The target is a WcaF family extracellular polysaccharide biosynthesis acetyltransferase from Cyanophyceae.

Target sequence: MRLDQYSLGSYTPGAPYWKQMLWYFVGSPLVQSYYLPFSGPKVWLLRRFGAQIGQGVRIKPGVRVKFPWRLTIGDYVWIGENAWLDNLAEITIESHVCISQDVYLCTGNHDWNHPSFALRTASIYIQQGSWLAARSVVGPGVTICLKLKQI

Starting nanobody, numbered sequentially along the chain: EVQLQASGGGFVQPGGSLRLSCAASGATSNIFAMGWFRQAPGKEREFVSAILARNPDIHYYADSVKGRFTISRDNSKNTVYLQMNSLRAEDTATYYCAWSTGGSRPEYYDYWGQGTQVTVSS

The two are predicted to dock like this:
């Protein structure tokens, strides 16, 4: 691992630089705020930055979203206090999912065996009816699902 | 409001192939998932396949069609395709395109397009 050789490779955040800066300095702090307890304004703001979010979504204080334009949430999803949606790649959360406090959804990792320490990303998918317990960590490319009796 | 237009049905011999298309128009940003269902005469409507709108790598198939049917999407045209290979007589049905607002499981598709007929016979 050579941090002086660090490279992003072909990775792109998927939005113009101005949108990334506006989200970083204004949008993300407002969504994280403990002084804004209501989910409605936070959901509206996430949608303005490109998130697809259904109805009845609840977002507790301290929730972090890396890139709203890579976030898809169904209906009646609850996102607990200080959950971290680190979506360098897509995060998709189906309806009726509960994400407890301090959950970390991590879509990125690095190739620590390579001198460039290159970023590796993979999407996270959370299927309907799932409950992620407090302080759970979900790594890149993981699918959380309920096993169906039949399809 | 979303409008769905299904097309591509027809007659084919057993072992043949068809490709169905479902074009979505209108308020397509509301679509969470799109799916295919089928109904043979005298039978209940059954799930065939589904694909997520913003995450098309996430897709599903009924067990009866796995390995033979492929669902895909054209991002530039808001169109979902169902490639049906190795068709059998039991695949004969009216095929319906449907969409959902927040789930991919068969019970969450509340909005339906008109069907297209697929007939597999020798």
């Amino acid at each position: 691992m050579r941090l002086d050789q660090y490279s992003l490779g072909s990775y792109t955040p998927g939005a113009p630089y101005w949108k990334q800066m506006l989200w970083y300095f204004v949008g993300s702090p407002l969504v994280q705020s403990y002084y804004l307890p209501f989910s409605g304004p936070k959901v509206w703001l996430l949608r303005r930055f490109g998130a697809q979010i259904g109805q009845g979504v609840r977002i507790k204080p301290g929730v972090r979203v890396k890139f709203p334009w890579r976030l898809t949430i169904g209906d009646y999803v609850w996102i607990g206090e200080n959950a971290w949606l680190d979506n360098l790649a897509e995060i998709t959360i189906e309806s009726h999912v509960c994400i407890s406090q301090d959950v970390y959804l991590c879509t990125g990792n690095h190739d620590w065996n390579h001198p460039s320490f290159a970023l590796r990303t993979a999407s996270i998918y959370i299927q309907q009816g799932s409950w992620l317990a407090a302080r759970s960590v979900v790594g890149p490319g993981v699918t959380i699902c309920l096993k169906l009796k039949q399809i | 409001e979303v409008q769905l237009q299904a097309s591509g049905g027809g007659f084919v011999q057993p072992g043949g192939s068809l490709r169905l298309s479902c074009a979505a128009s209108g308020a397509t940003s509301n679509i969470f998932a799109m799916g295919w269902f089928r109904q043979a005469p005298g039978k209940e409507r059954e799930f065939v396949s589904a694909i997520l709108a913003r995450n098309p790598d996430i897709h599903y198939y009924a067990d009866s069609v796995k390995g033979r049917f492929t669902i895909s999407r054209d991002n530039s045209k808001n169109t979902v395709y169902l490639q049906m290979n190795s068709l059998r007589a039991e695949d004969t049905a009216t095929y319906y395109c449907a969409w959902s607002t927040g789930g991919s499981r068969p019970e969450y598709y509340d909005y339906w397009g008109q069907g297209t007929q697929v007939t597999v016979s020798s």

All structures and outcomes here are computed predictions, plausible but untested by experiment.

What does T101R do in the binder's CDR3, where threonine hydrogen-bonds to target D75?

Result: Predicted binding is essentially unchanged, and the starting design remains the reference. Arginine forms a salt bridge with D75, but trading one polar contact for another seems to add little.

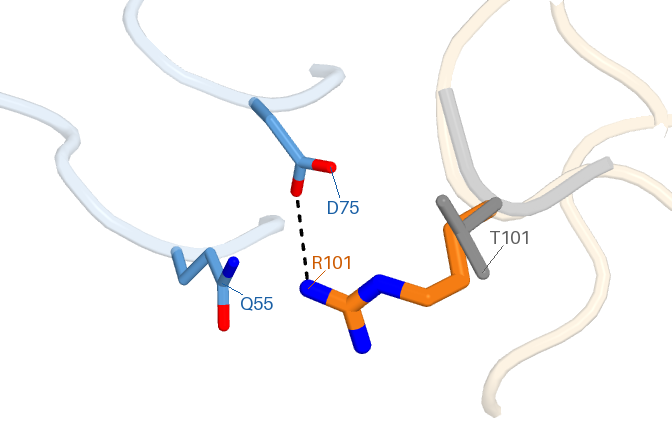
T101R beside target Q55 and D75, with the old side chain gray, the new one orange and target residues blue. In every panel, a dashed line is a polar contact in that particular model; a bond that most other predictions lack is treated as absent in the text.

CDR2's R54 hydrogen-bonds to the backbone of target G50 and W69 and rests against target Q52. How does R54F fare?

Result: The swap reduces predicted binding, and no reliable pose emerges. Phenylalanine cannot donate side-chain hydrogen bonds, so it probably forfeits an anchor on the target's loops.

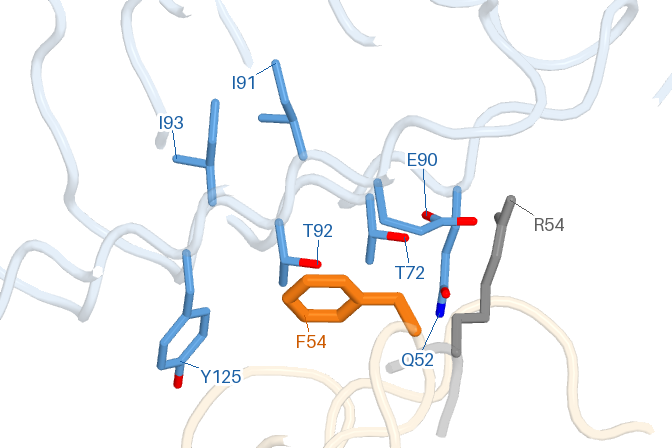
R54F laid onto the reference pose, with target residues including Q52, T72 and T92.

What about L52V, which shortens a CDR2 side chain lying against target Y125?

Result: Predicted binding is improved, and this candidate becomes the reference. Valine still meets Y125. Its compact shape may fit the ring better, though the contacts alone do not explain the gain.

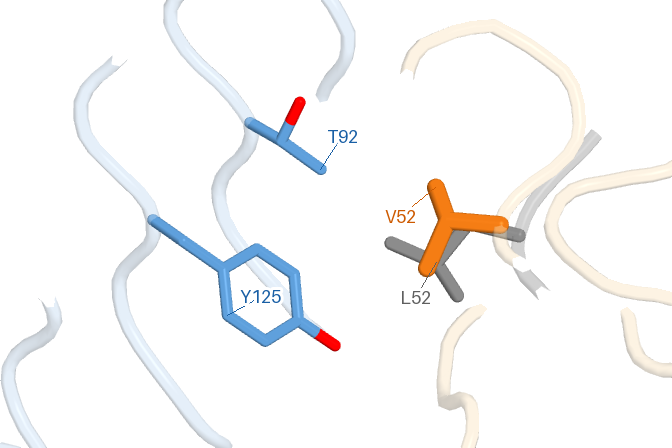
L52V with target T92 and Y125.

Binder N55 now only grazes target E90, T92 and S123, while G102 in CDR3 hydrogen-bonds through its backbone to target S95. What follows from N55H/G102Y?

Result: Predicted binding is greatly reduced, with no dependable pose. A ring in place of glycine could disrupt the close approach to S95, but this candidate cannot separate the two swaps.

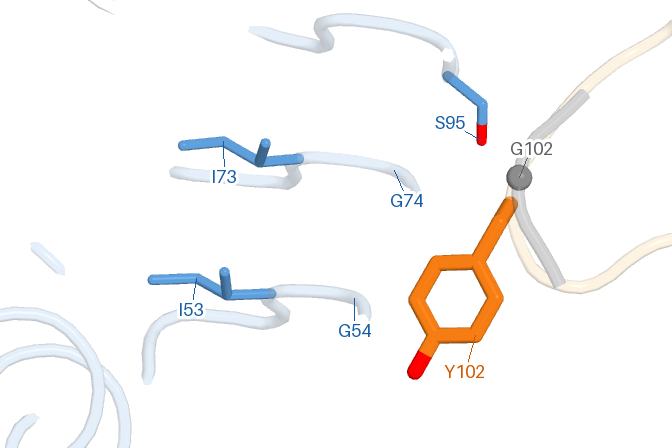
G102Y with target residues including I73, G74 and S95.

In CDR3, S104 bonds to target E94 through its backbone and to target E94 and Y125 through its hydroxyl. What happens with S104A?

Result: The swap improves predicted binding and joins L52V in the reference. The backbone bond to E94 survives, binder F32 gains contact with Y125, and binder N55 bonds to target S123. Removing the hydroxyl may let neighbouring residues settle more favorably.

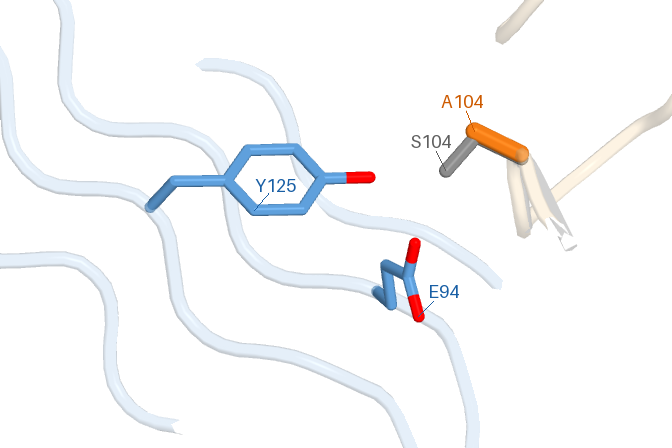
S104A with target E94 and Y125.

With binder N55 hydrogen-bonded to target S123, what is the effect of N55D?

Result: Predicted binding is reduced, although aspartate keeps that bond. Its negative charge may be unwelcome near target E90.

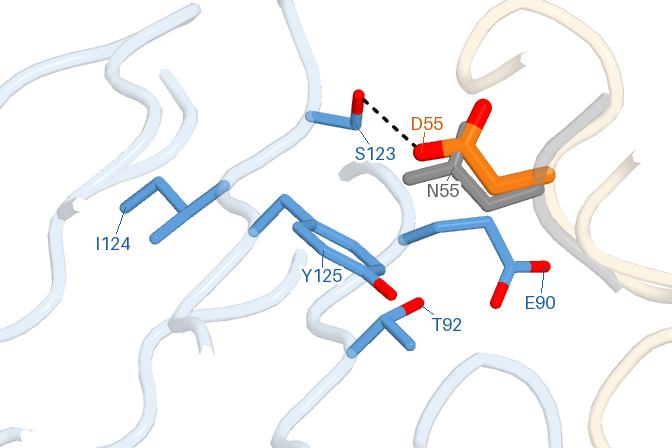
N55D with target residues including E90, T92 and S123.

CDR2's I58 leans on target Y125. How does the larger side chain of I58W compare?

Result: This candidate has reduced predicted binding. Tryptophan touches target Y125 and T143 and bonds to target S123, while binder R105 reaches target L146. However, binder F32 loses Y125, and framework Y60 loses a hydrogen bond to target Q127. The bulk probably shifts the surrounding interface, so new contacts come at a cost.

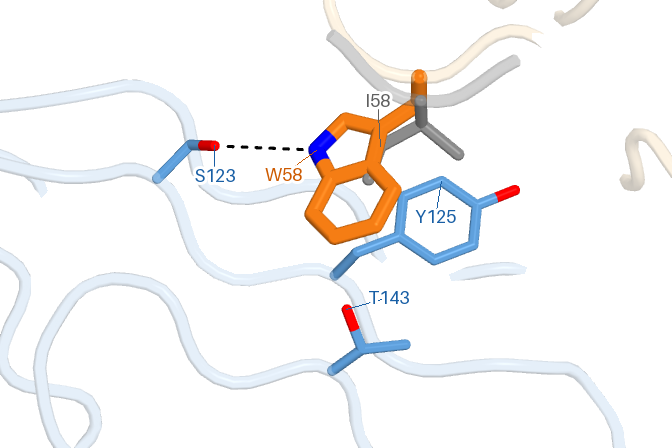
I58W with target S123, Y125 and T143.

What if T101V replaces the binder threonine that bonds to target D75 with a nonpolar residue of similar shape?

Result: Predicted binding is reduced. Valine only brushes target G74, D75 and S95. Since threonine and arginine perform alike and valine falls behind, the position appears to need a hydrogen-bond donor for D75.

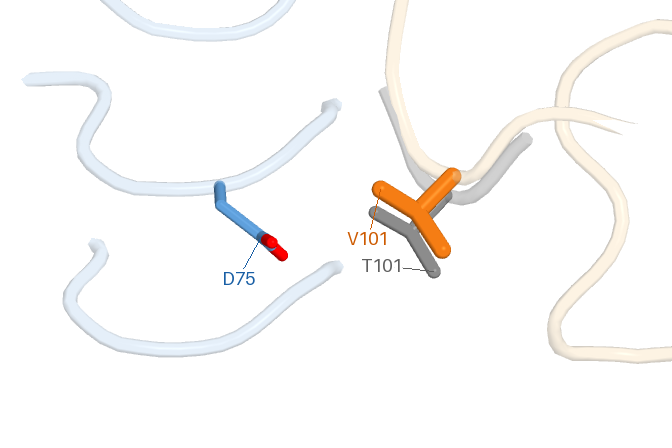
T101V with target D75.

G103 in CDR3 makes only faint contact with target E94. What does G103Y bring?

Result: The swap reduces predicted binding. Tyrosine lies against target S95 and Q128, and binder R105 gains a salt bridge to E94, but binder Y108 loses its packing against Q128. The new ring may displace a more useful contact.

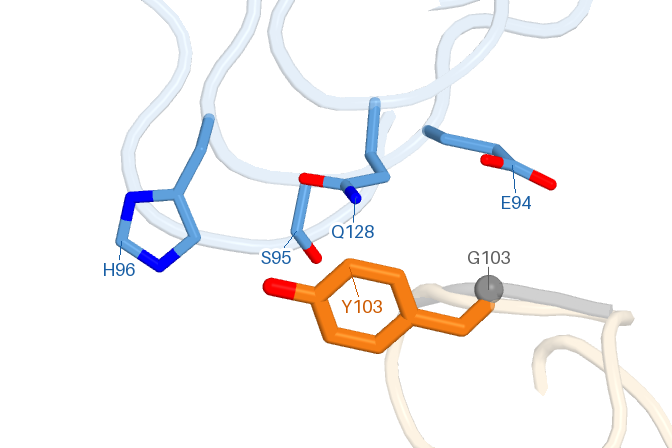
G103Y with target E94, S95, H96 and Q128.

CDR1's F32 covers target T72, G74, T92, I93, E94 and Y125, and binder I58 also meets Y125. How does F32Q/I58R perform?

Result: Predicted binding is sharply reduced, and no trustworthy pose is found. Both swaps put polar groups where nonpolar ones were packed, so either or both could be responsible.

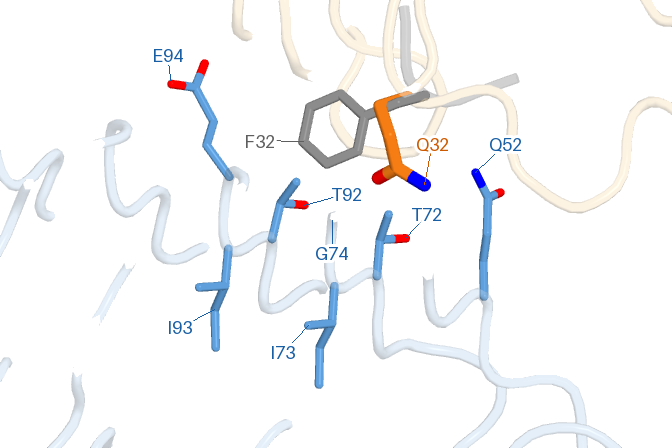
F32Q laid onto the reference pose, with target residues including T72, G74, T92 and E94.

What of F32L alone, which keeps a nonpolar binder residue over that same target patch?

Result: Predicted binding is again greatly reduced, without a reliable pose. Hydrophobicity seems insufficient here, perhaps because branched leucine cannot cover the strands as a flat ring does.

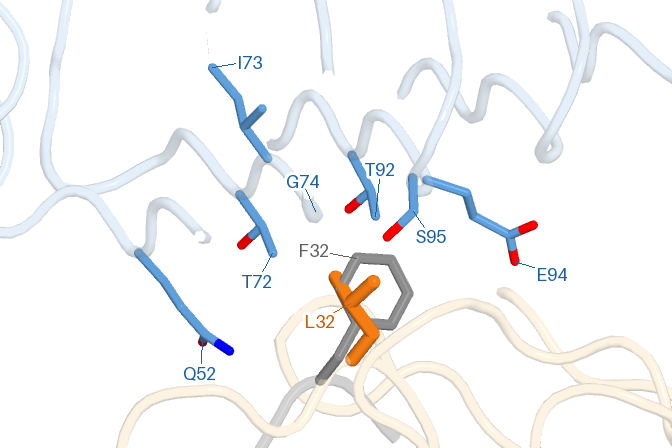
F32L with target residues including T72, G74, T92 and E94.

CDR1's S29 bonds through its backbone to target Q52, and binder V52 sits against target Y125. What comes of S29G/V52G?

Result: The pair heavily reduces predicted binding and leaves the pose unresolved. Glycine removes the packing at binder position 52 and may loosen both loops, though neither swap's share is isolated.

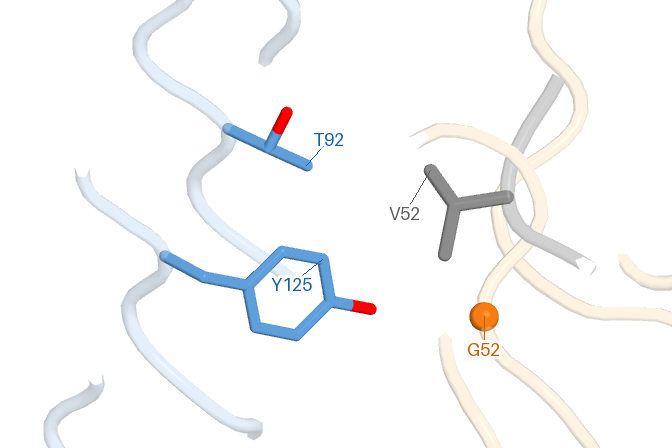
V52G with target T92 and Y125.

How does F32Y, which adds a hydroxyl to the binder ring spanning target T72, G74 and T92, affect things?

Result: Predicted binding is much reduced, and the candidate has no convincing pose. The hydroxyl may lack room or a bonding partner. Together with the leucine result, this suggests a site closely matched to phenylalanine.

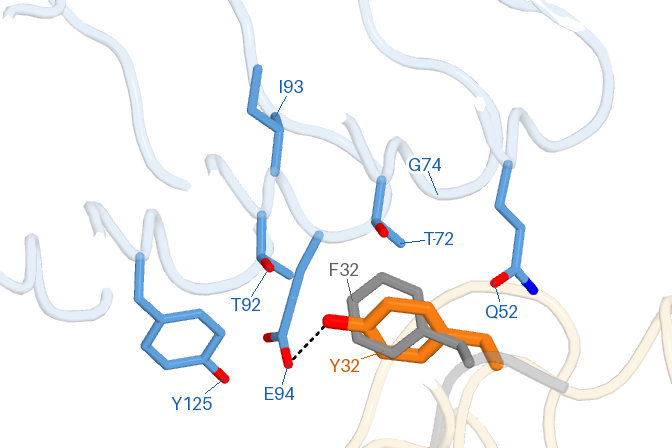
F32Y with target residues including T72, G74, T92 and Y125.

What does S29F do by itself, at the binder position whose backbone bonds to target Q52?

Result: Predicted binding is about the same, so the reference stands. The backbone bond persists, and the side chain probably matters little because it makes no contact of its own.

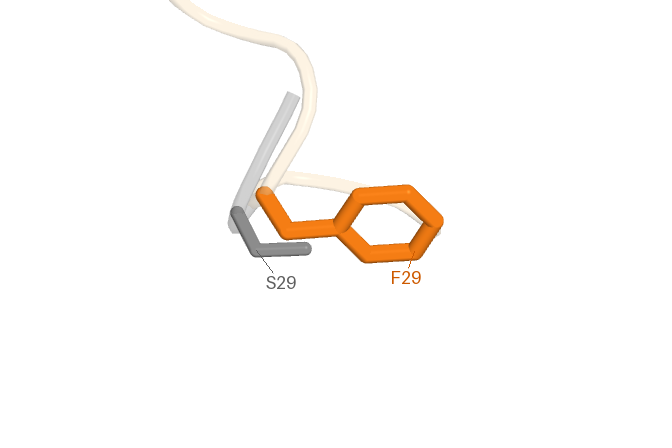
S29F, with no target residue close enough to be drawn.

Binder N30 in CDR1 skims target Q52, and binder G103 skims target E94. What is the effect of N30R/G103A?

Result: Predicted binding is improved, and both swaps enter the reference. R30 remains only lightly in touch with Q52, while A103 nestles against target E94 and Q128. Binder Y108 keeps its place on Q128, which it lost with G103Y. A methyl group may suit this small space, but the gain cannot be assigned to either swap alone.

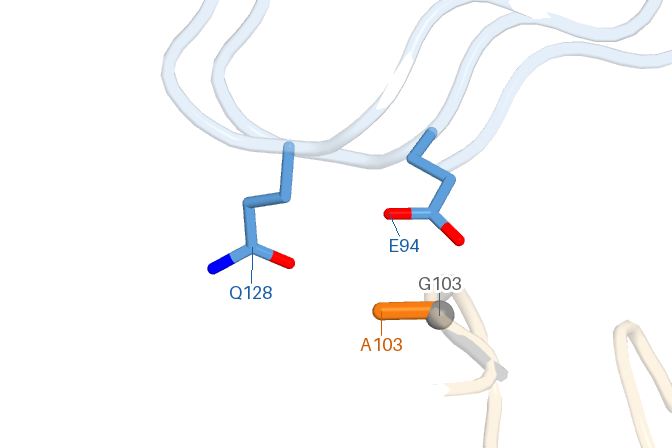
G103A with target E94 and Q128.

What happens with G102F, at the binder glycine whose backbone bonds to target S95?

Result: The swap drastically reduces predicted binding, and no credible pose remains. This echoes the candidate containing G102Y, and suggests that a ring here prevents the close backbone pairing with S95.

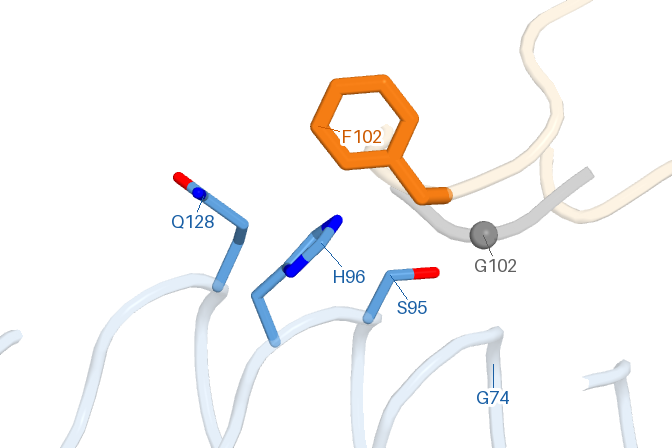
G102F with target G74, S95, H96 and Q128.

The best design carries N30R/L52V/G103A/S104A. Its predicted binding is greatly improved over the start, although the modelled interface is only moderately certain.

Final sequence: EVQLQASGGGFVQPGGSLRLSCAASGATSRIFAMGWFRQAPGKEREFVSAIVARNPDIHYYADSVKGRFTISRDNSKNTVYLQMNSLRAEDTATYYCAWSTGAARPEYYDYWGQGTQVTVSS

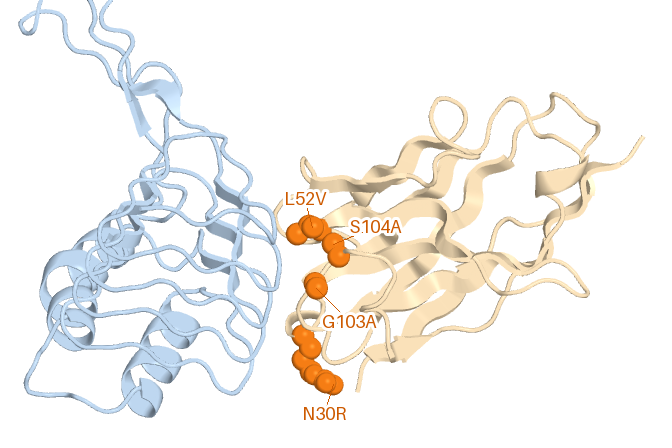
The final complex, with the target pale blue, the binder pale orange and the changed side chains as orange spheres.

Against this target, the predictions favor phenylalanine at binder position 32, lying across target T72, G74, T92, I93 and E94. They favor compact nonpolar residues, binder V52 and I58, against target Y125. The preferred polar contacts are binder R54 to the backbone of target G50 and W69, neutral binder N55 to target S123, and a donor such as threonine or arginine at binder position 101 for target D75.

In CDR3, the predictions favor small residues: glycine at 102 for backbone pairing with target S95, alanine at 104 beside target E94, and possibly alanine at 103, with room left for binder Y108 on target Q128. Binder position 29 reaches target Q52 through its backbone and accepts serine or phenylalanine.

The swaps to avoid, by these predictions, are leucine or tyrosine at binder position 32, bulky rings at 54, 58, 102 or 103, a negative charge at 55, a nonpolar residue at 101, and glycines at 29 and 52 together.